Mutations in a minibinder against an HK97 gp10 family phage protein

The target is an HK97 gp10 family phage protein from Coprococcus, or possibly one domain of it.

Target sequence: MKNKATEIVNEIKSRGKEALSKVMEFWGVKQKLENIRDKIRGGISETNETLARIEGFAEGMTASNDMFVNSFRMLMGKERKNYKDNMFVKIDSSVLKGPWEWQKKVYQSLEHHIDVAIDKLRPLFA

Starting binder sequence: SEEEVRRINRRRLRRFKRRLRRIIRTVKRDGGGGSVLAQTVLFRAKYVLENIDEVDPSNDKVDKLEKMVEGLERLAAKAIKAAQ

A model of the two together, with the target as the first chain:
Amino acid sequence: MKNKATEIVNEIKSRGKEALSKVMEFWGVKQKLENIRDKIRGGISETNETLARIEGFAEGMTASNDMFVNSFRMLMGKERKNYKDNMFVKIDSSVLKGPWEWQKKVYQSLEHHIDVAIDKLRPLFA
Amino acid sequence: SEEEVRRINRRRLRRFKRRLRRIIRTVKRDGGGGSVLAQTVLFRAKYVLENIDEVDPSNDKVDKLEKMVEGLERLAAKAIKAAQ
């Protein structure tokens, strides 16, 4: 009787150790995936900052063009024009942004696949 | 005389037209395919060229326009250099 009870308790302890070892292994994989995802999110943030700088530079040059136009209009004896309605050609930044927009799409795709992989590991910890 | 000044300055304006056309041609050819600098120079040069006949050929106006054209030439050189 006592030997059977001890055997049952030891079996339960052994299965518990196996389950814990498997959980620790998957937790380690989940942590690595989360670290990689954090690096990718950092890359997306840096890409967004670069896109914003390109766009801001183009907007600044557009405003500078409006000032140039008004300086020339003064030479012609004409009134200054209002820049708000964009009577002048805007500087197009889309050519410069293209490679960075592609890089962002790649990072977002990778982030999604990693999110899916992490989500598949989540039930192991319930 | 005032008539002689205007005649000299109209000749200067014709030379500015040639310089502006050269800026447009060279930046289109060598300026980096729509870079921000190239777009800036092309817009400004085209705008001046399209409206230059409205500039009064007085010394004051033509001298100021010459400075603007010289500035555009420097900016064009920068756009071309940046594309290399």
């Amino acid at each position: 009787m006592k030997n059977k009870a001890t055997e049952i308790v030891n079996e339960i302890k052994s299965r518990g150790k196996e389950a814990l070892s498997k959980v620790m292994e998957f937790w380690g994989v989940k942590q690595k995936l989360e670290n990689i995802r954090d690096k990718i999110r950092g890359g997306i943030s840096e890409t967004n900052e670069t896109l914003a700088r390109i766009e801001g530079f183009a907007e600044g040059m557009t405003a500078s063009n409006d000032m140039f136009v008004n300086s020339f209009r003064m030479l012609m004896g004409k009134e200054r024009k209002n820049y708000k309605d964009n009577m002048f050609v805007k500087i197009d930044s889309s050519v410069l942004k293209g490679p960075w927009e592609w890089q962002k799409k790649v990072y977002q795709s990778l982030e999604h696949h990693i999110d899916v992989a992490i989500d598949k590991l989540r039930p192991l910890f319930a | 005389s005032e008539e002689e000044v205007r005649r000299i300055n109209r000749r200067r304006l014709r030379r500015f037209k040639r310089r502006l056309r050269r800026i447009i041609r060279t930046v289109k050819r060598d300026g980096g395919g729509g870079s921000v600098l190239a777009q800036t120079v092309l817009f400004r040069a085209k705008y001046v060229l399209e409206n230059i006949d409205e500039v009064d050929p007085s010394n004051d106006k033509v001298d100021k326009l010459e400075k603007m054209v010289e500035g555009l030439e420097r900016l064009a050189a920068k756009a071309i250099k940046a594309a290399q």

All structures and binding outcomes here are computed predictions, and none has been measured experimentally.

1. The binder changes G to K at position 33, Q to L at 39 and Y to V at 47. Computed binding goes down. In helix 2, L39 loses the glutamine's hold on target I91 and D92, while the short V47 keeps target V69 but no longer reaches F72. Loop residue K33 finds no stable partner. Either loss in the helix could be responsible.

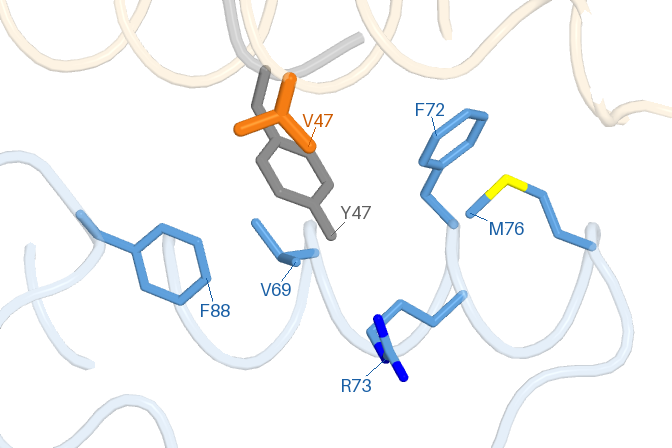
Y to V at binder position 47 near target V69 and F72, with the old side chain gray, the new one orange and target residues blue. These views use one predicted model apiece and draw its polar contacts as dashes; the text follows the consensus of the predictions, so the two can differ.

2. T to V at position 40, in helix 2, is predicted to be harmless. Both similarly shaped side chains rest against target M61, suggesting that the threonine hydroxyl contributes little. The starting design remains the current lead.

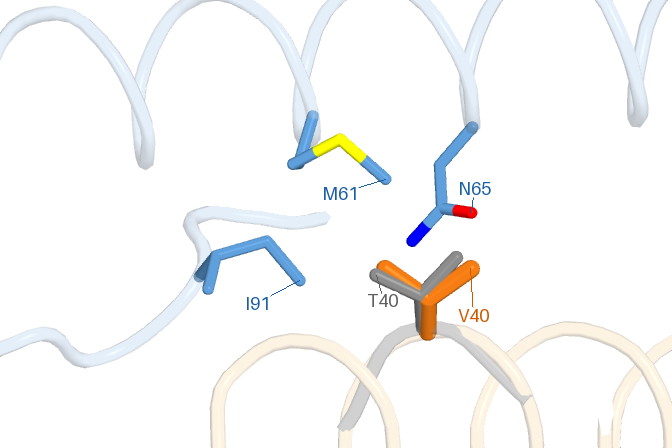
T to V at binder position 40, with target M61, N65 and I91.

3. This mutant combines V to I at position 36, Y to M at 47 and L to Y at 72, and computed binding falls sharply. In the current lead, V36 meets target F57, M61 and I91, Y47 covers target V69 and F72, and L72 in helix 3 touches target F68. The mutant cannot be placed reliably, so the cause is unresolved.

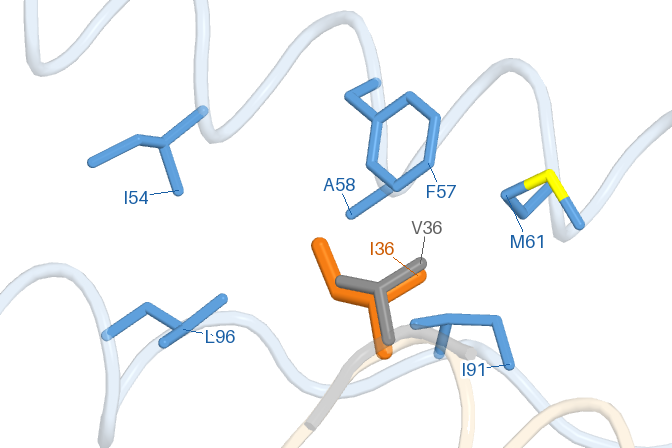
V to I at binder position 36, with target F57, M61 and I91.

4. Y to E at position 47, V to M at 55 and K to F at 61 are together expected to hurt. No dependable pose emerges. The original residues lie against target V69, F72 and L75, and bringing a charged glutamate to this nonpolar surface is one plausible cost.

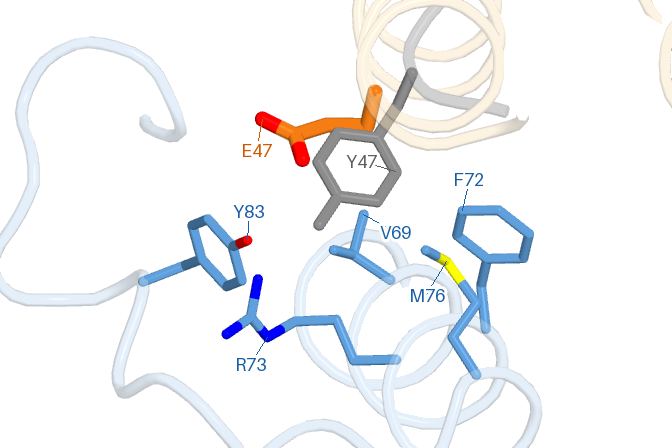
Y to E at binder position 47, with target V69, F72 and R73.

5. With R to N at position 44, computed binding is essentially unchanged. The asparagine in helix 2 loses arginine's hydrogen bond to target S64 but retains one to N65 and still touches F68. Binder Y47 gains a hydrogen bond to target R73, which may compensate. The mutation is not kept.

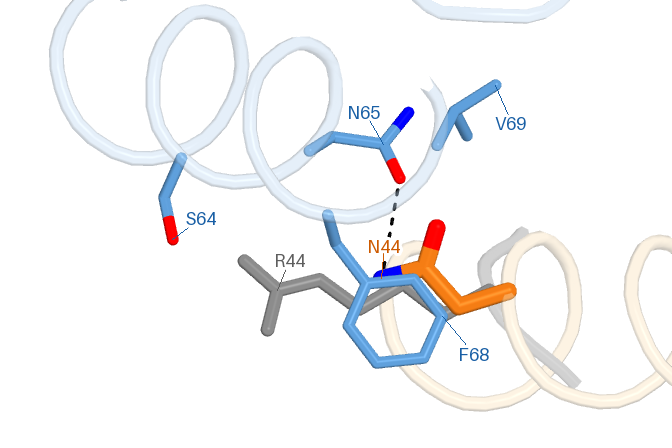
R to N at binder position 44, with target S64, N65 and F68.

6. L to V at position 72 is predicted to be helpful, and this mutant becomes the current lead. The smaller side chain still meets target F68, and binder L37 now reaches target F57. The helices may settle differently, though the contacts do not clearly explain the gain.

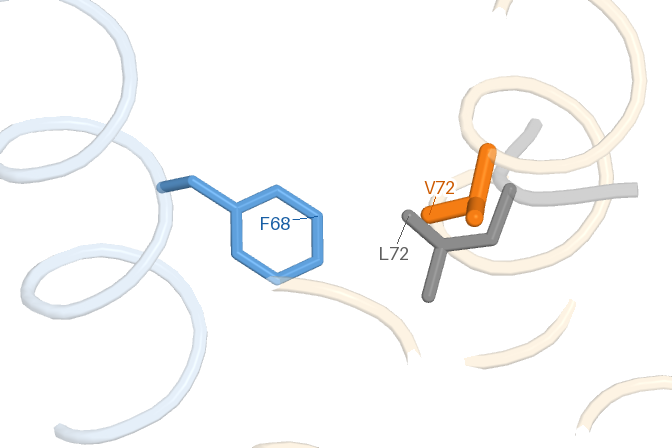
L to V at binder position 72, with target F68.

7. Changing F to T at position 43, R to N at 44 and K to L at 61 sends computed binding far down, leaving no reliable pose. In the current lead, the F43 ring lies against target N65, V69 and V89, a span threonine probably cannot cover. N44 was tolerated alone in mutant 5, so suspicion falls on the other mutations or the combination.

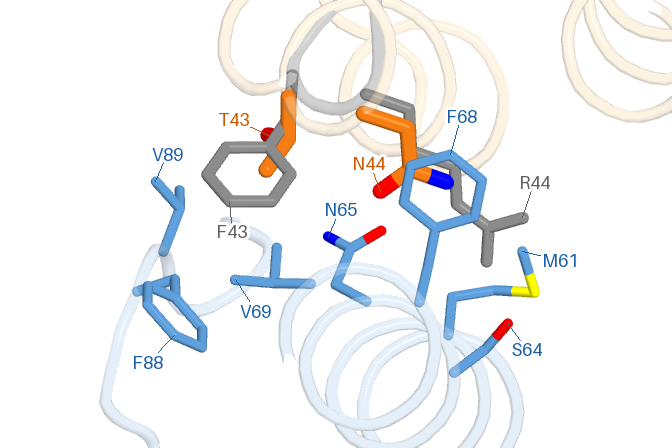
F to T at binder position 43 and R to N at 44, with target N65, F68, V69 and V89.

8. E to D at position 54 is expected neither to help nor to hurt. At the end of helix 2, E54 touches target M76 and forms a salt bridge with K78, whereas the shorter aspartate only grazes them. The salt bridge therefore seems dispensable. The current lead keeps E54.

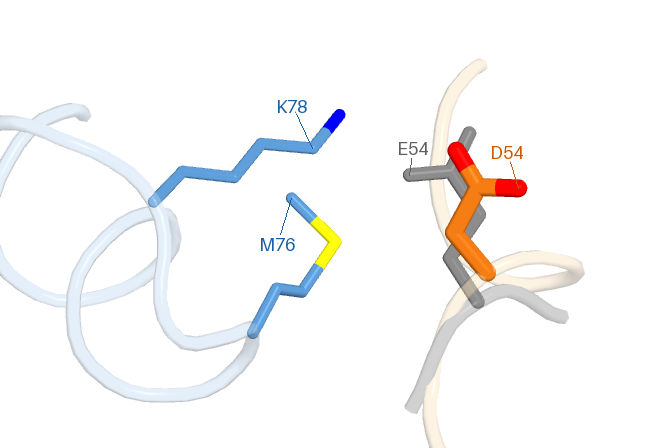
E to D at binder position 54, with target M76 and K78.

9. Q to M at position 39 is predicted to be harmful. Methionine still touches target I91 but lacks the amide that hydrogen-bonds to the backbone of D92. Binder V36 also loses target A58 and I91, and binder L37 loses target F57. That hydrogen bond probably anchors this end of helix 2 to the target loop.

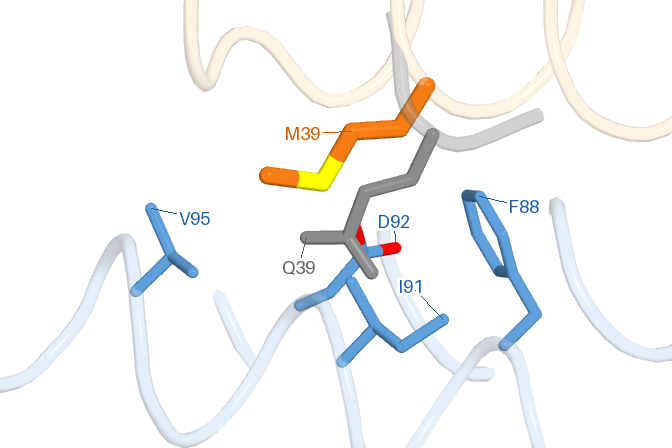
Q to M at binder position 39, with target I91 and D92.

10. The next mutant carries L to M at position 37, N to W at 51 and L to A at 65. Computed binding drops steeply, and its placement is uncertain. In the current lead, L37 touches target F57, while N51 and L65 flank target F72 from helices 2 and 3. Tryptophan could crowd that ring, and alanine could leave a gap beside it.

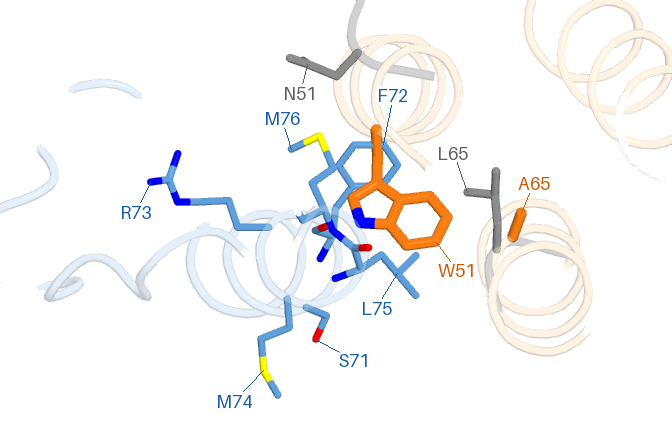
N to W at binder position 51 and L to A at 65, overlaid on the current lead's pose, with target F72, L75 and M76.

11. Computed binding goes down with V to T at position 36, L to F at 37 and K to Q at 64. F37 and Q64 retain their respective target partners, F57 and L75, but T36 loses target A58 and L96. A hydroxyl may suit this hydrophobic pocket poorly, although its effect is not isolated.

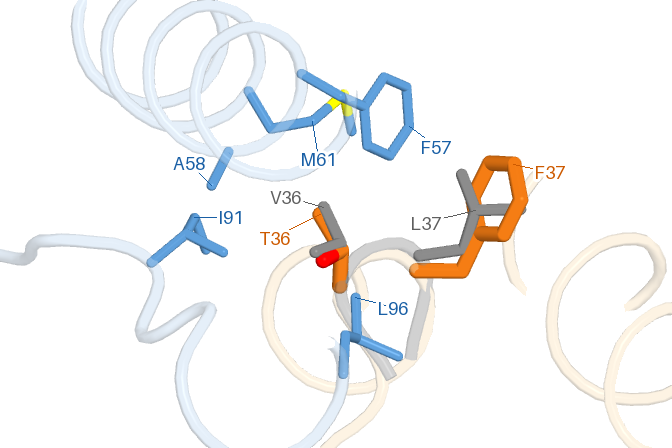
V to T at binder position 36 and L to F at 37, with target F57, A58 and L96.

12. Q to R at position 39, R to L at 44 and Y to E at 47 are predicted to be very harmful together. No trustworthy pose is available. The mutations replace the hydrogen-bonding partners of target D92, S64 and N65 and remove the ring over V69 and F72, so several losses may add up.

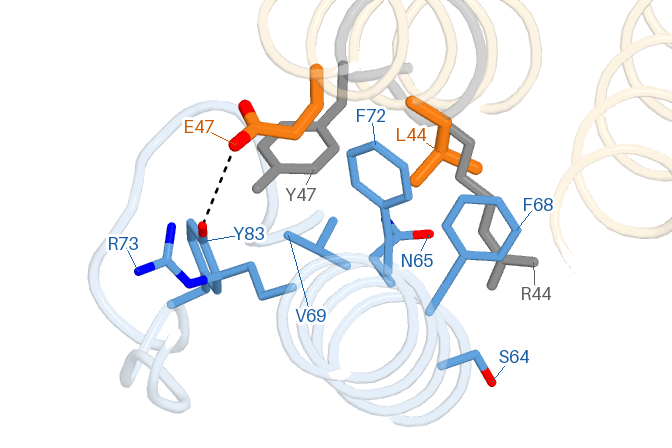
R to L at binder position 44 and Y to E at 47, with target S64, N65, V69 and F72.

13. N to Y at position 51 leaves computed binding about level. Tyrosine meets target F72 and M76 as asparagine does, while binder E54 slips off M76. There appears to be room for a ring here but no benefit from it, and N51 stays.

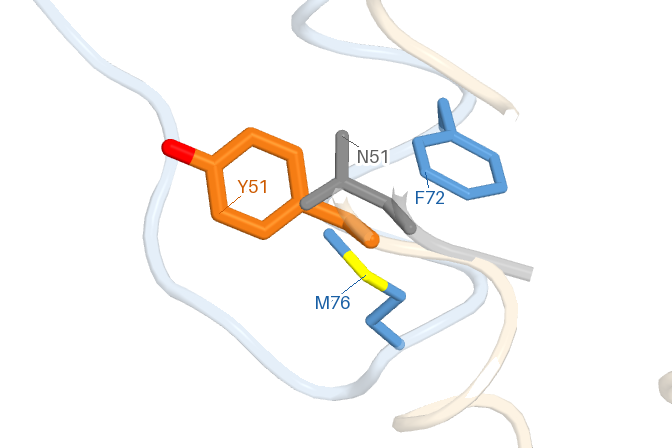
N to Y at binder position 51, with target F72 and M76.

14. The combination of V to W at position 36, Q to K at 39 and F to N at 43 is expected to hurt. W36 stays in its pocket but loses target M61, and K39 makes no lasting contact. N43 touches target F88 in place of N65, V69 and V89. Losing Q39 may be enough, as in mutant 9.

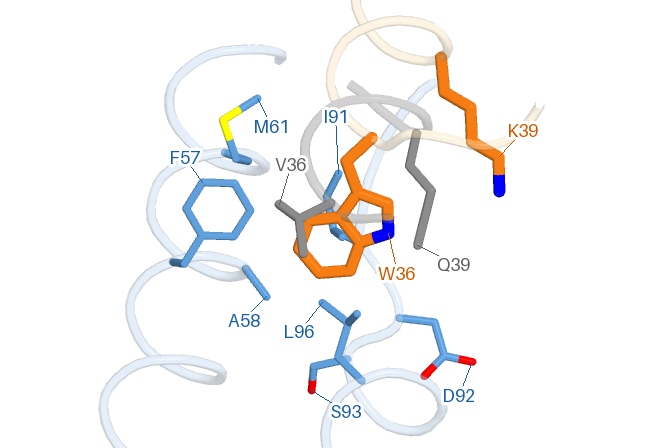
V to W at binder position 36 and Q to K at 39, with target F57, M61, I91 and D92.

15. Q to M at position 39, R to Y at 44 and V to I at 48 bring computed binding down heavily, with no credible pose. M39 was already unfavorable alone. Tyrosine may also fit poorly beside target S64 and N65, and isoleucine may crowd target F68 and F72, where V48 sits.

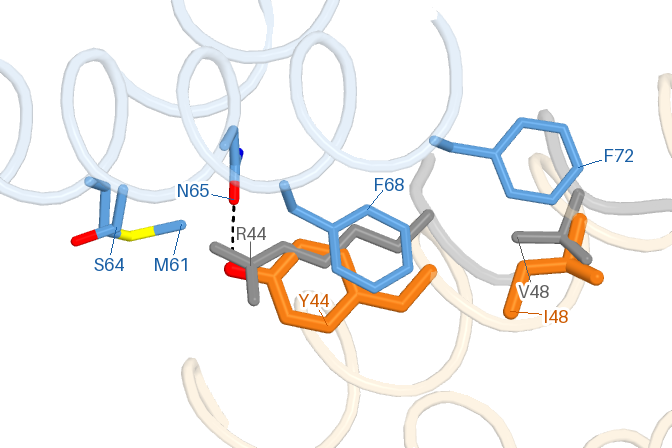
R to Y at binder position 44 and V to I at 48, with target S64, N65, F68 and F72.

16. With V to I at position 36, R to K at 44 and V to A at 48, computed binding goes up, and all three enter the current lead. I36 retains most of the pocket around target F57 and M61, and K44 keeps the hydrogen bond to target S64. A48 still touches target F68 and F72, perhaps letting helix 2 sit closer, since binder V55 now reaches target L75. No single mutation can be credited.

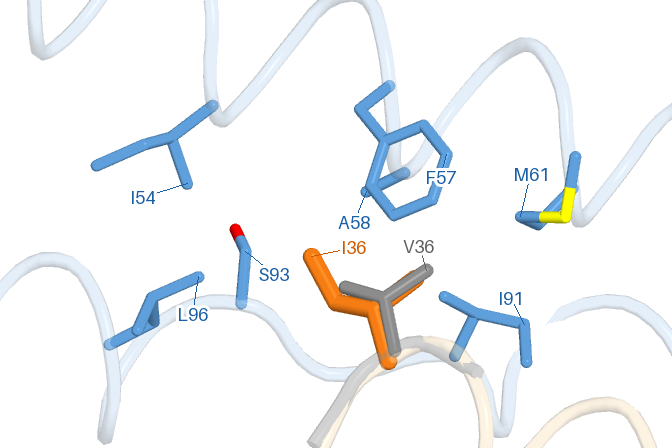
V to I at binder position 36, with target F57, A58, M61 and I91.

17. I to A at position 36, K to N at 44 and E to K at 54 are expected to hurt badly. A36 keeps only target F57, losing A58, M61 and I91, and N44 makes no hydrogen bond. K54 replaces the salt bridge to target K78 with a nearby like charge. The underfilled pocket and the repulsion probably both contribute.

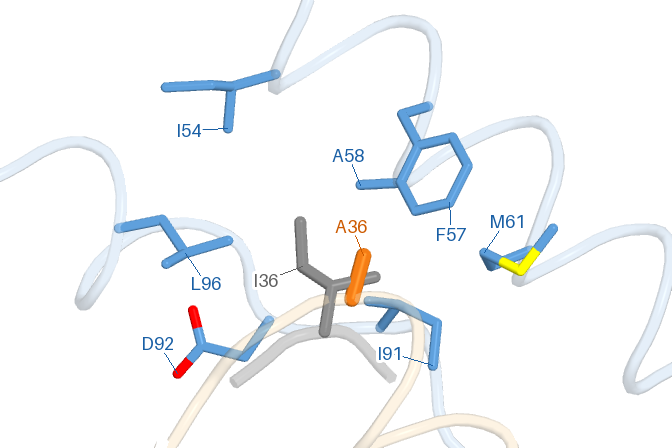
I to A at binder position 36, with target F57, A58, M61 and I91.

18. G to P at position 33, V to I at 55 and K to A at 64 are jointly predicted to be helpful, giving a new current lead. In the loop after helix 2, I55 adds target M76 to its contacts with F72 and L75. A64 still touches target L75, although binder L65 no longer does, and P33 just brushes target V95. Fuller nonpolar packing or a stiffer loop at P33 could explain the gain.

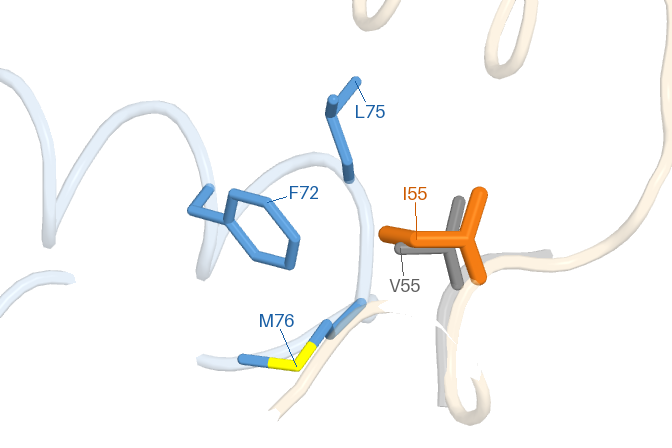
V to I at binder position 55, with target F72, L75 and M76.

19. Computed binding goes far down with K to L at position 44, Y to E at 47 and I to V at 52. The mutant has no reliable pose. Leucine cannot make lysine's hydrogen bond to target S64, and glutamate removes a ring that now spans target F68, V69, F72 and F88. These changes likely matter more than trimming I52, which only skims target F72.

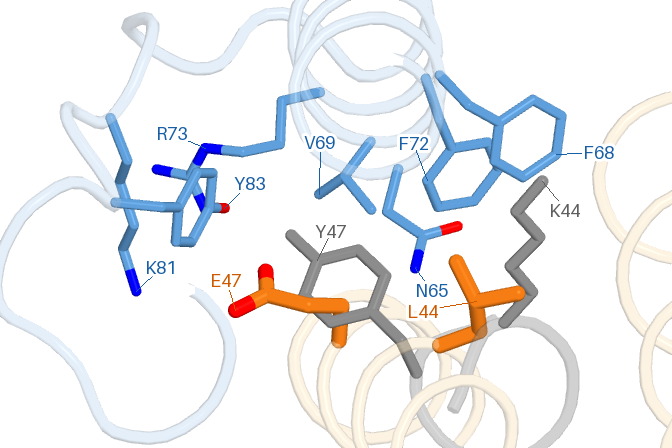
Y to E at binder position 47 and K to L at 44, with target N65, F68, V69 and F72.

The best design is mutant 18, which also carries the mutations of mutants 6 and 16. Its computed binding is far above that of the starting design, and its interface is predicted with confidence.

Final binder sequence: SEEEVRRINRRRLRRFKRRLRRIIRTVKRDGGPGSILAQTVLFKAKYALENIDEIDPSNDKVDALEKMVEGVERLAAKAIKAAQ

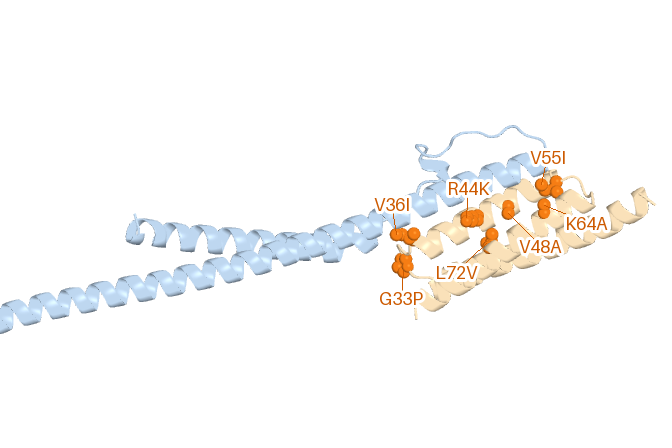
The final complex, with the target pale blue, the binder pale orange and side chains that differ from the start as orange spheres.

The predictions favor a binder that covers this target's hydrophobic helical face and adds a few polar anchors. Binder position 36 suits valine or isoleucine in the pocket around target F57, M61 and I91. Q39 has the most direct support, with its hydrogen bond to the target D92 backbone. Binder F43 and Y47 supply rings around target V69, and every mutant replacing either has lower computed binding, though always with other mutations present. Position 44 accepts arginine, lysine or, in one background, asparagine beside target S64 and N65.

Around target F68, F72, L75 and M76, the predictions favor modest nonpolar side chains. These are valine at binder position 72 and, as parts of combinations, alanine at 48 and 64 and isoleucine at 55. Positions 40, 51 and 54 tolerate some change. The predictions argue against replacing Q39 and, less directly, against a tiny, polar or very bulky residue at 36, loss of the rings at 43 and 47, a bulky hydrophobic residue at 44, and a positive charge facing target K78.